Biochemist: The target is a Chitinophaga protein annotated as polyketide cyclase / dehydrase and lipid transport.

Target sequence: MRSCLLTLICTITLTATLFAQSSPDVAGVKFGVLSEGIRVTYRVTPDALERNWLDTGNRKIDSSVVKLSAAQWQRSRFVIDSIPSLLLTAGATTHSWGCLSCRDQPVILVEVAFTDKRRVMSYRIDSDTSRIPEVIRRYVSNVENAVTQLINDSNKKK

Starting minibinder: GEEDLRDMLGRKLSKSELIRVIRRVLRATRVLPGFAGFVIDQFMKLLGKRNRRLIRENKDKLKEALEEEREKYGVDKEVVERFIRAVEEVD

Modelled complex:
């Protein structure tokens, strides 16, 4: 009786530990605007802010990389560390919210890159954020503010 | 899809085409105002000599079009003013 109980407890503990280790790690978040002939993104990682201007085939027209100071990273780390669970759900590689078929409307791009197997989750979000879940709207707004502040910091150092 | 901005600005534009491209750039900046400086700077860098001349010769009309976008379409005043300054600085 006691040997069976101890065996069961150890088995449950080991199983629970294995499940806890299955959470994906995020390597970076790309945030930007997609419009007709205009595709501008900023990718945030712990080390850097990478700016890209892309053509319609996603080839780089112009790019630059700015290293983040420890202070800049601490202010911006929520971009990676506090991603809403709706943006971490496995499934299709592209998700969308709002009316993306509305003509001539630019859309917001959010792309989550994971550390394992170069997996990415790509989201296209209507610029009219009233049609999207509040948690996503809040995240997008906070990311925009953080990226804008990083851009402004870079401009002042010049 | 539509022509890339680089390709479009690399060829000679009519005045009406140039105004349309400027409206497209402003529409993109409406979505993320914090990106406006970069987008405007890239637009100005991609201009060829003929399109720079077209801007120089039509500064008053271009500034009027930019103010119209602010008033009628809700483009951020600071973004419009930045774009107007960029237009005025074309030599």
């Amino acid at each position: 009786m006691r040997s069976c109980l101890l065996t069961l407890i150890c088995t449950i503990t080991l199983t629970a530990t294995l499940f806890a280790q299955s959470s994906p790690d995020v390597a970076g978040v790309k945030f930007g605007v997609l419009s007709e002939g205009i595709r501008v993104t900023y990718r945030v990682t712990p080390d850097a802010l990478e700016r890209n201007w892309l053509d319609t085939g996603n080839r780089k027209i112009d790019s630059s990389v700015v290293k983040l100071s420890a202070a800049q990273w601490q202010r911006s780390r929520f971009v990676i560390d506090s991603i809403p669970s709706l943006l971490l759900t496995a499934g299709a590689t592209t998700h969308s919210w709002g009316c993306l078929s509305c003509r001539d409307q630019p859309v917001i791009l959010v792309e989550v890159a994971f550390t394992d197997k170069r997996r990415v989750m790509s989201y296209r979000i209507d610029s009219d954020t009233s049609r999207i879940p509040e948690v996503i709207r809040r995240y997008v707004s906070n990311v925009e503010n953080a990226v804008t502040q990083l851009i402004n910091d870079s401009n002042k150092k010049k | 899809g539509e022509e890339d901005l680089r390709d479009m600005l690399g060829r000679k534009l009519s005045k009406s085409e140039l105004i349309r491209v400027i409206r497209r750039v402003l529409r993109a900046t409406r979505v993320l105002p914090g990106f406006a400086g970069f987008v405007i700077d890239q637009f100005m860098k991609l201009l060829g000599k003929r399109n720079r001349r077209l801007i120089r010769e039509n500064k008053d009309k271009l500034k009027e079009a930019l103010e119209e976008e602010r008033e009628k379409y809700g483009v951020d005043k600071e973004v419009v003013e930045r774009f107007i300054r960029a237009v005025e600085e074309v030599d």

Structural biologist: Every structure and outcome here is a computed prediction, not a laboratory measurement.

Biochemist: What do the binder mutations V25S, F38L and L46Q do?

Structural biologist: Predicted affinity falls, and the binder has no reliable placement. F38, in helix 3, originally rests against the target's V40, R51 and W53, while V25 and L46 graze target I38 and W53, respectively. Each mutation removes hydrophobic surface, so any could contribute.

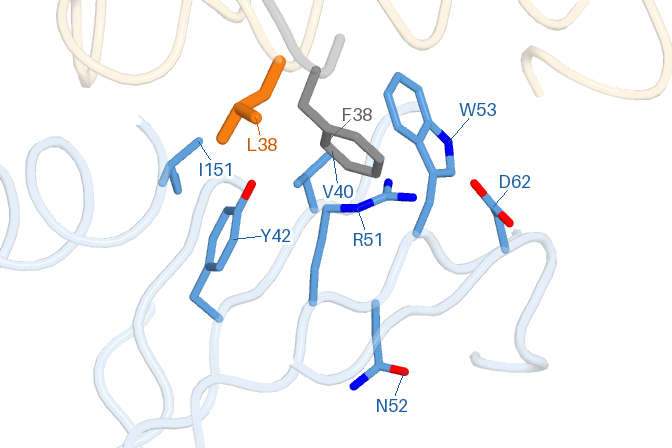
F38L is shown near target V40, R51 and W53, with the old side chain gray, the new one orange and target residues blue. Throughout, dashed lines are the polar contacts of just the one model drawn; the description keeps to bonds found in a majority of the models.

Biochemist: What about V25Y, V31T and G34Y?

Structural biologist: This mutant is predicted to bind far more weakly, in an uncertain orientation. Loop residue V31 normally meets target P106, I108 and S127, where threonine may be too polar. The tyrosines could also crowd places that V25 and G34 only brush.

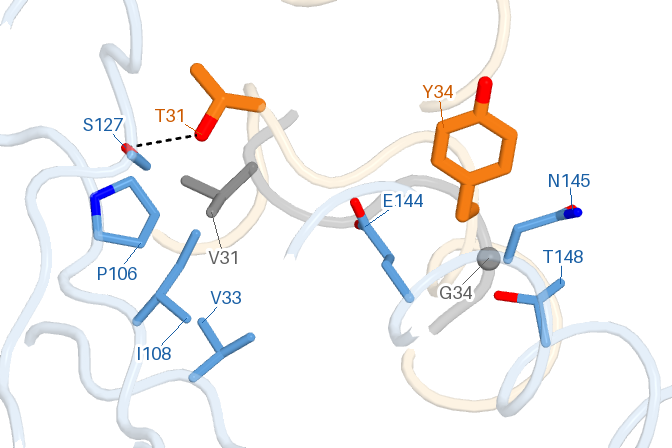
G34Y and V31T appear with target P106, I108, E144 and T148.

Biochemist: And A28Y, V31F and L46G?

Structural biologist: Predicted affinity is much lower, with no convincing complex. A28, in helix 2, sits against target I38, and rings may not fit there or at position 31. Glycine could also loosen helix 3.

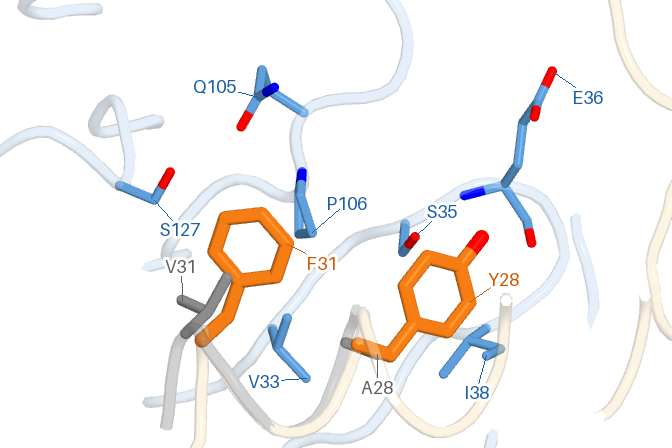
V31F and A28Y are overlaid on the incumbent's pose beside target I38 and P106.

Biochemist: How do L5E, R6E and G34K fare?

Structural biologist: Predicted affinity falls. In helix 1, L5 lies against target W53 and makes a backbone hydrogen bond with target G37, while R6 touches target I61. Glutamates may suit those nonpolar side chains poorly, but the new contacts are unclear.

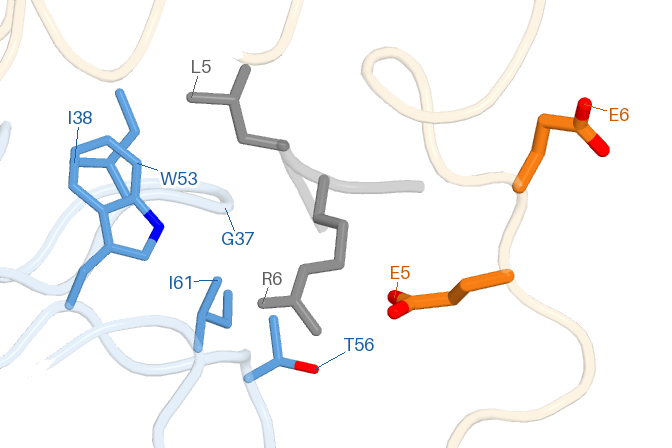
L5E and R6E are superimposed on the incumbent's pose near target G37, W53 and I61.

Biochemist: What happens with D4H, R6V and R27Y?

Structural biologist: The mutant is predicted to bind more weakly, without a dependable pose. Replacing loop residue D4 removes a like charge near target D55, but also alters a hydrogen-bond partner of target T56. Its effect cannot be separated from losing the arginines.

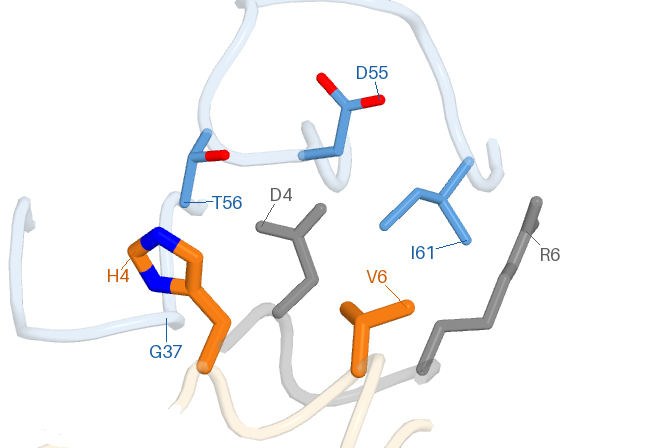
D4H and R6V are laid onto the incumbent's pose by target D55, T56 and I61.

Biochemist: And D4R, V25L and L32N?

Structural biologist: Predicted affinity is lower, and the placement is unresolved. Loop residue L32 nestles against target F31, G32, V33 and E144. Asparagine probably suits this largely nonpolar patch poorly, though the other mutations may matter too.

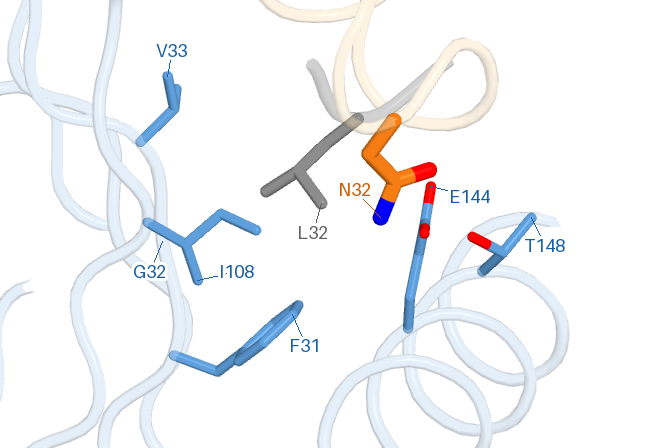
L32N is overlaid on the incumbent's pose among target F31, V33 and E144.

Biochemist: What does L32Q do alone?

Structural biologist: Predicted affinity falls sharply, leaving no trustworthy arrangement. This isolates position 32: burying an amide where leucine meets target F31 and V33 plausibly costs hydrogen bonds to water without replacing them.

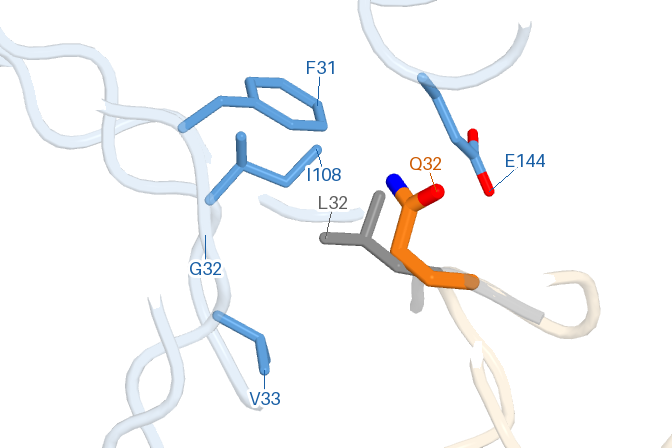
L32Q is placed on the incumbent's pose near target F31, V33 and I108.

Biochemist: How about E2R, R27Y and F35N?

Structural biologist: Binding is predicted to be much weaker, with no clear geometry. F35, in helix 3, spans target F31, G32, Y42, V147 and I151. Losing that ring is my main suspect, although it is not isolated here.

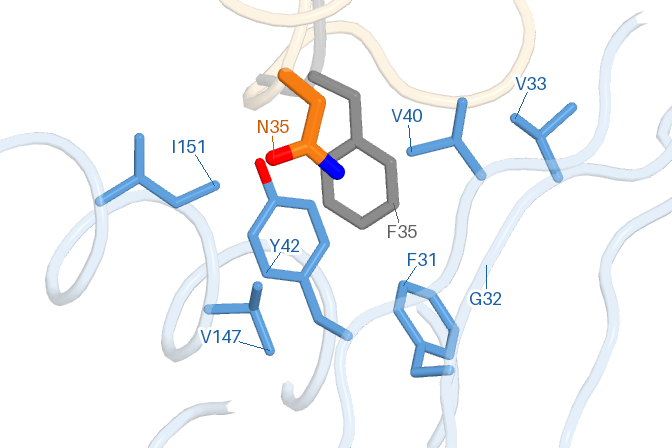
F35N is superimposed on the incumbent's pose with target F31, Y42, V147 and I151.

Biochemist: And D4W by itself?

Structural biologist: Predicted affinity is far lower, and no settled pose emerges. Tryptophan removes the like charge beside target D55, but may be too bulky to preserve the hydrogen bonding to target T56.

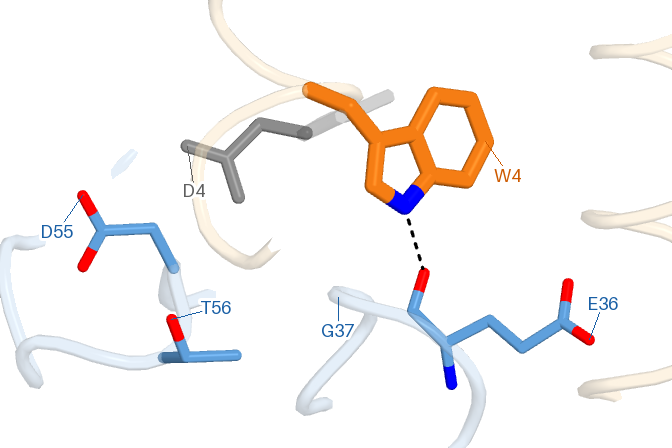
D4W is shown beside target D55 and T56.

Biochemist: What does L32Y give?

Structural biologist: Predicted affinity falls steeply. Tyrosine brings both a ring and a hydroxyl to leucine's site by target F31 and V33. Without a reliable structure, this mutant alone cannot say which is responsible.

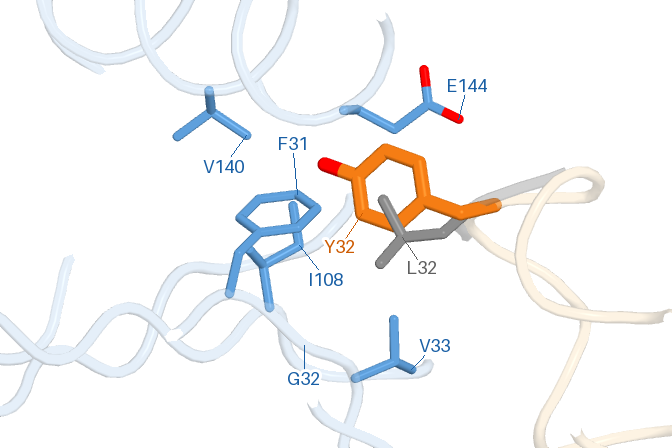
L32Y appears with target F31, V33, V140 and E144.

Biochemist: And L32F?

Structural biologist: Predicted affinity rises, making this the incumbent. F32 retains target F31, V33 and E144, leaves G32 and reaches V147 and T148. Meanwhile, F35 loses target V147 and D4 loses some contact with target T56. Since a ring fits, tyrosine's problem is probably its hydroxyl.

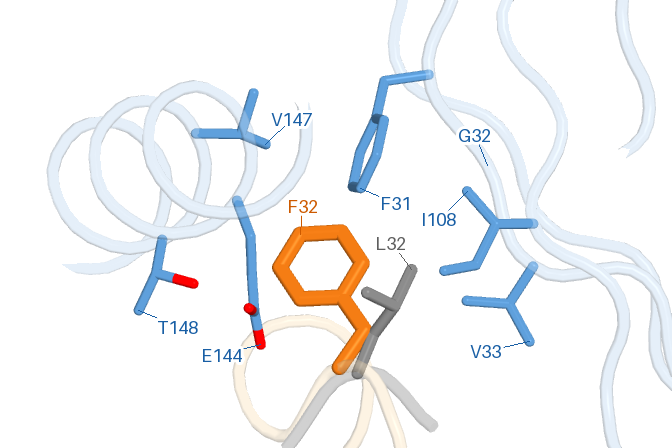
L32F is shown among target F31, V33, V147 and T148.

Biochemist: On that background, what do E3Q, R24E and F38E do?

Structural biologist: The mutant is predicted to bind far more weakly and cannot be placed reliably. R24, in helix 2, forms a salt bridge with target E36, which charge reversal could turn into repulsion. F38E also removes the ring from target R51 and W53, so the blame may be shared.

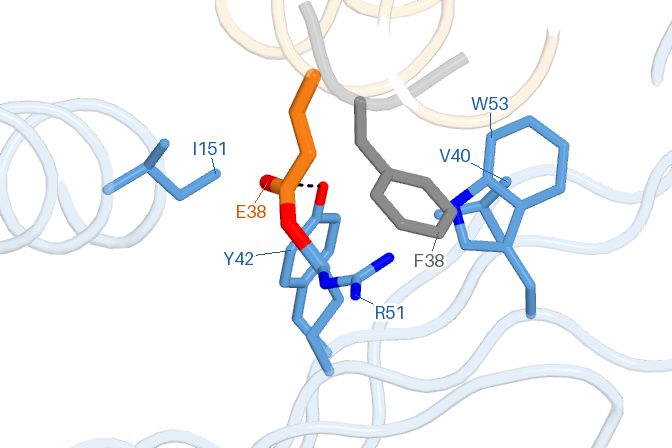
F38E appears near target Y42, R51 and W53.

Biochemist: What about E2S, M8L and F32M?

Structural biologist: Predicted affinity is much lower. M32 touches target F31, G32 and V33 but gives up E144, V147 and T148 on the target's helix. E2's salt bridge to target R39 also disappears, as do M8's faint contacts. These losses apparently outweigh D4's renewed hydrogen bonding to target T56.

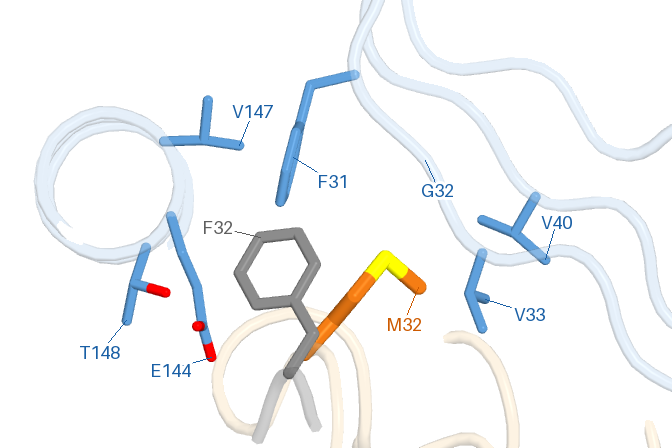
F32M is drawn with target F31, V33, E144 and T148.

Biochemist: And R24K, V39L and Q42L?

Structural biologist: Predicted affinity falls. K24 still touches target E36, but without the salt bridge. In helix 3, L39 reaches target W53, while L42 keeps that contact and adds target D62. The binder shifts, separating F38 from target W53 and breaking L5's backbone bond to target G37, which may cancel the added packing.

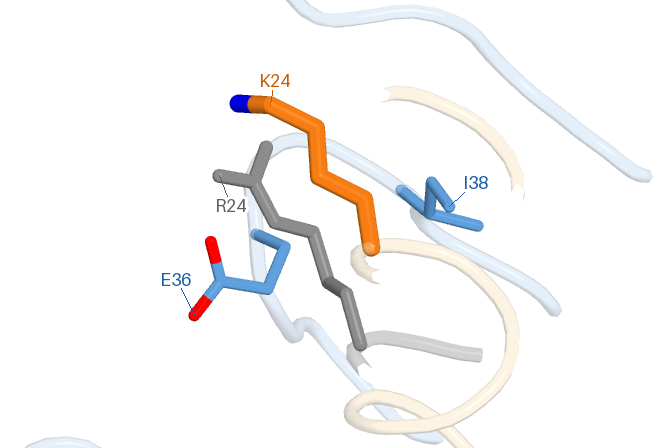
R24K is shown beside target E36 and I38.

Biochemist: What does F38D do alone?

Structural biologist: Predicted affinity is essentially unchanged, so the incumbent stays. The ring's packing against target R51 and W53 gives way to a salt bridge with R51, a hydrogen bond to target Y42 and contact with target I151. As the binder moves, D4 pairs with target R59 and R24 loses its bridge to target E36. It looks like an even trade.

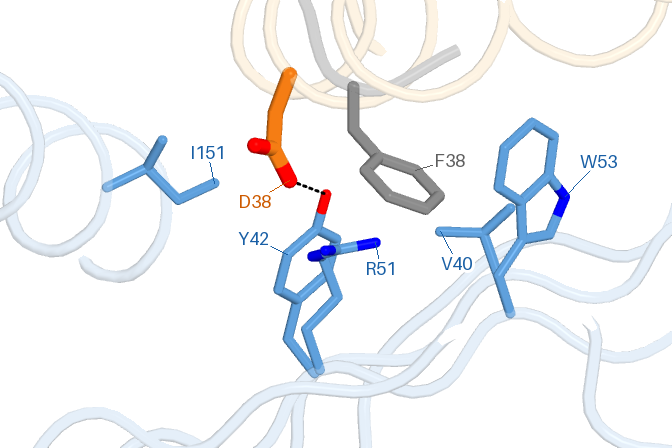
F38D appears with target Y42, R51 and I151.

Biochemist: And F38D together with Q42R and F43L?

Structural biologist: This mutant is predicted to bind more tightly and becomes the incumbent. The pose shifts, and D38 makes the contacts just described. Where Q42 leans on target W53, R42 forms a salt bridge with target D62 and a hydrogen bond to target S64, despite lying against the target's positive R51. L43 picks up target W53, whereas F43 has no consistent partner. Since F38D alone is neutral, the gain presumably needs one or both added mutations, perhaps in concert with D38.

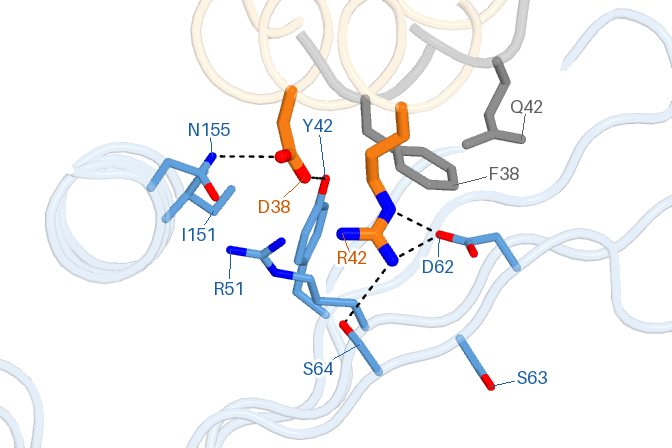
F38D and Q42R are shown with target Y42, R51, D62 and S64.

Biochemist: What does R27T do to that design?

Structural biologist: Predicted affinity is lower. Either side chain at this helix 2 position touches target E36, and D4 and V31 even gain contact with target D55 and I108, respectively. The contacts do not explain the decline.

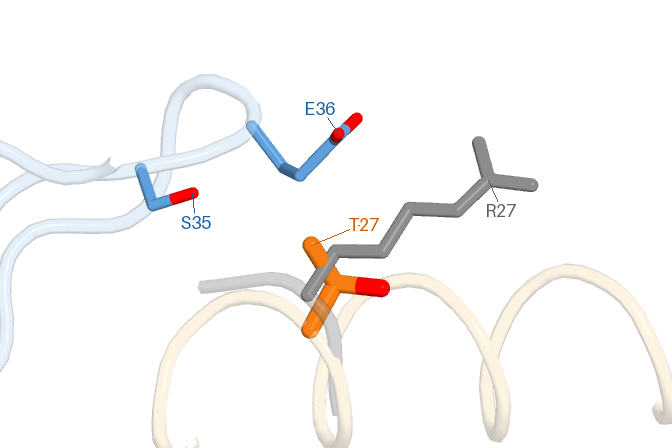
R27T is drawn beside target S35 and E36.

Biochemist: Which design is best overall?

Structural biologist: The one carrying L32F, F38D, Q42R and F43L, with a confidently modelled interface and far higher predicted affinity than the start.

Its sequence: GEEDLRDMLGRKLSKSELIRVIRRVLRATRVFPGFAGDVIDRLMKLLGKRNRRLIRENKDKLKEALEEEREKYGVDKEVVERFIRAVEEVD

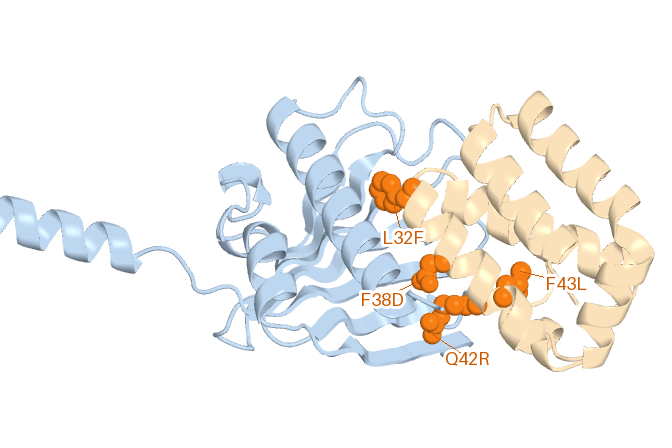
The whole final complex shows the target in pale blue and the binder in pale orange, with side chains changed from the start as orange spheres.

Biochemist: So what does this target want from a binder?

Structural biologist: The predictions favor a hydrophobic center with matched charges beside it. Binder positions 32 and 35 suit phenylalanine, together covering target F31, V33, Y42, I108 and I151. Aliphatic side chains at binder positions 5, 25, 39, 43 and 46 gather around target W53. Aspartate at 38 and arginine at 42, favored together with leucine at 43, pair with target R51 and D62, while the binder's D4 pairs with target R59.

The predictions disfavor glutamine or tyrosine at 32, tryptophan at 4 and threonine in place of R27. Rings at 28 and 31, a polar residue at 35 and charge reversal at 24 also look risky, though that evidence comes only from combined mutations.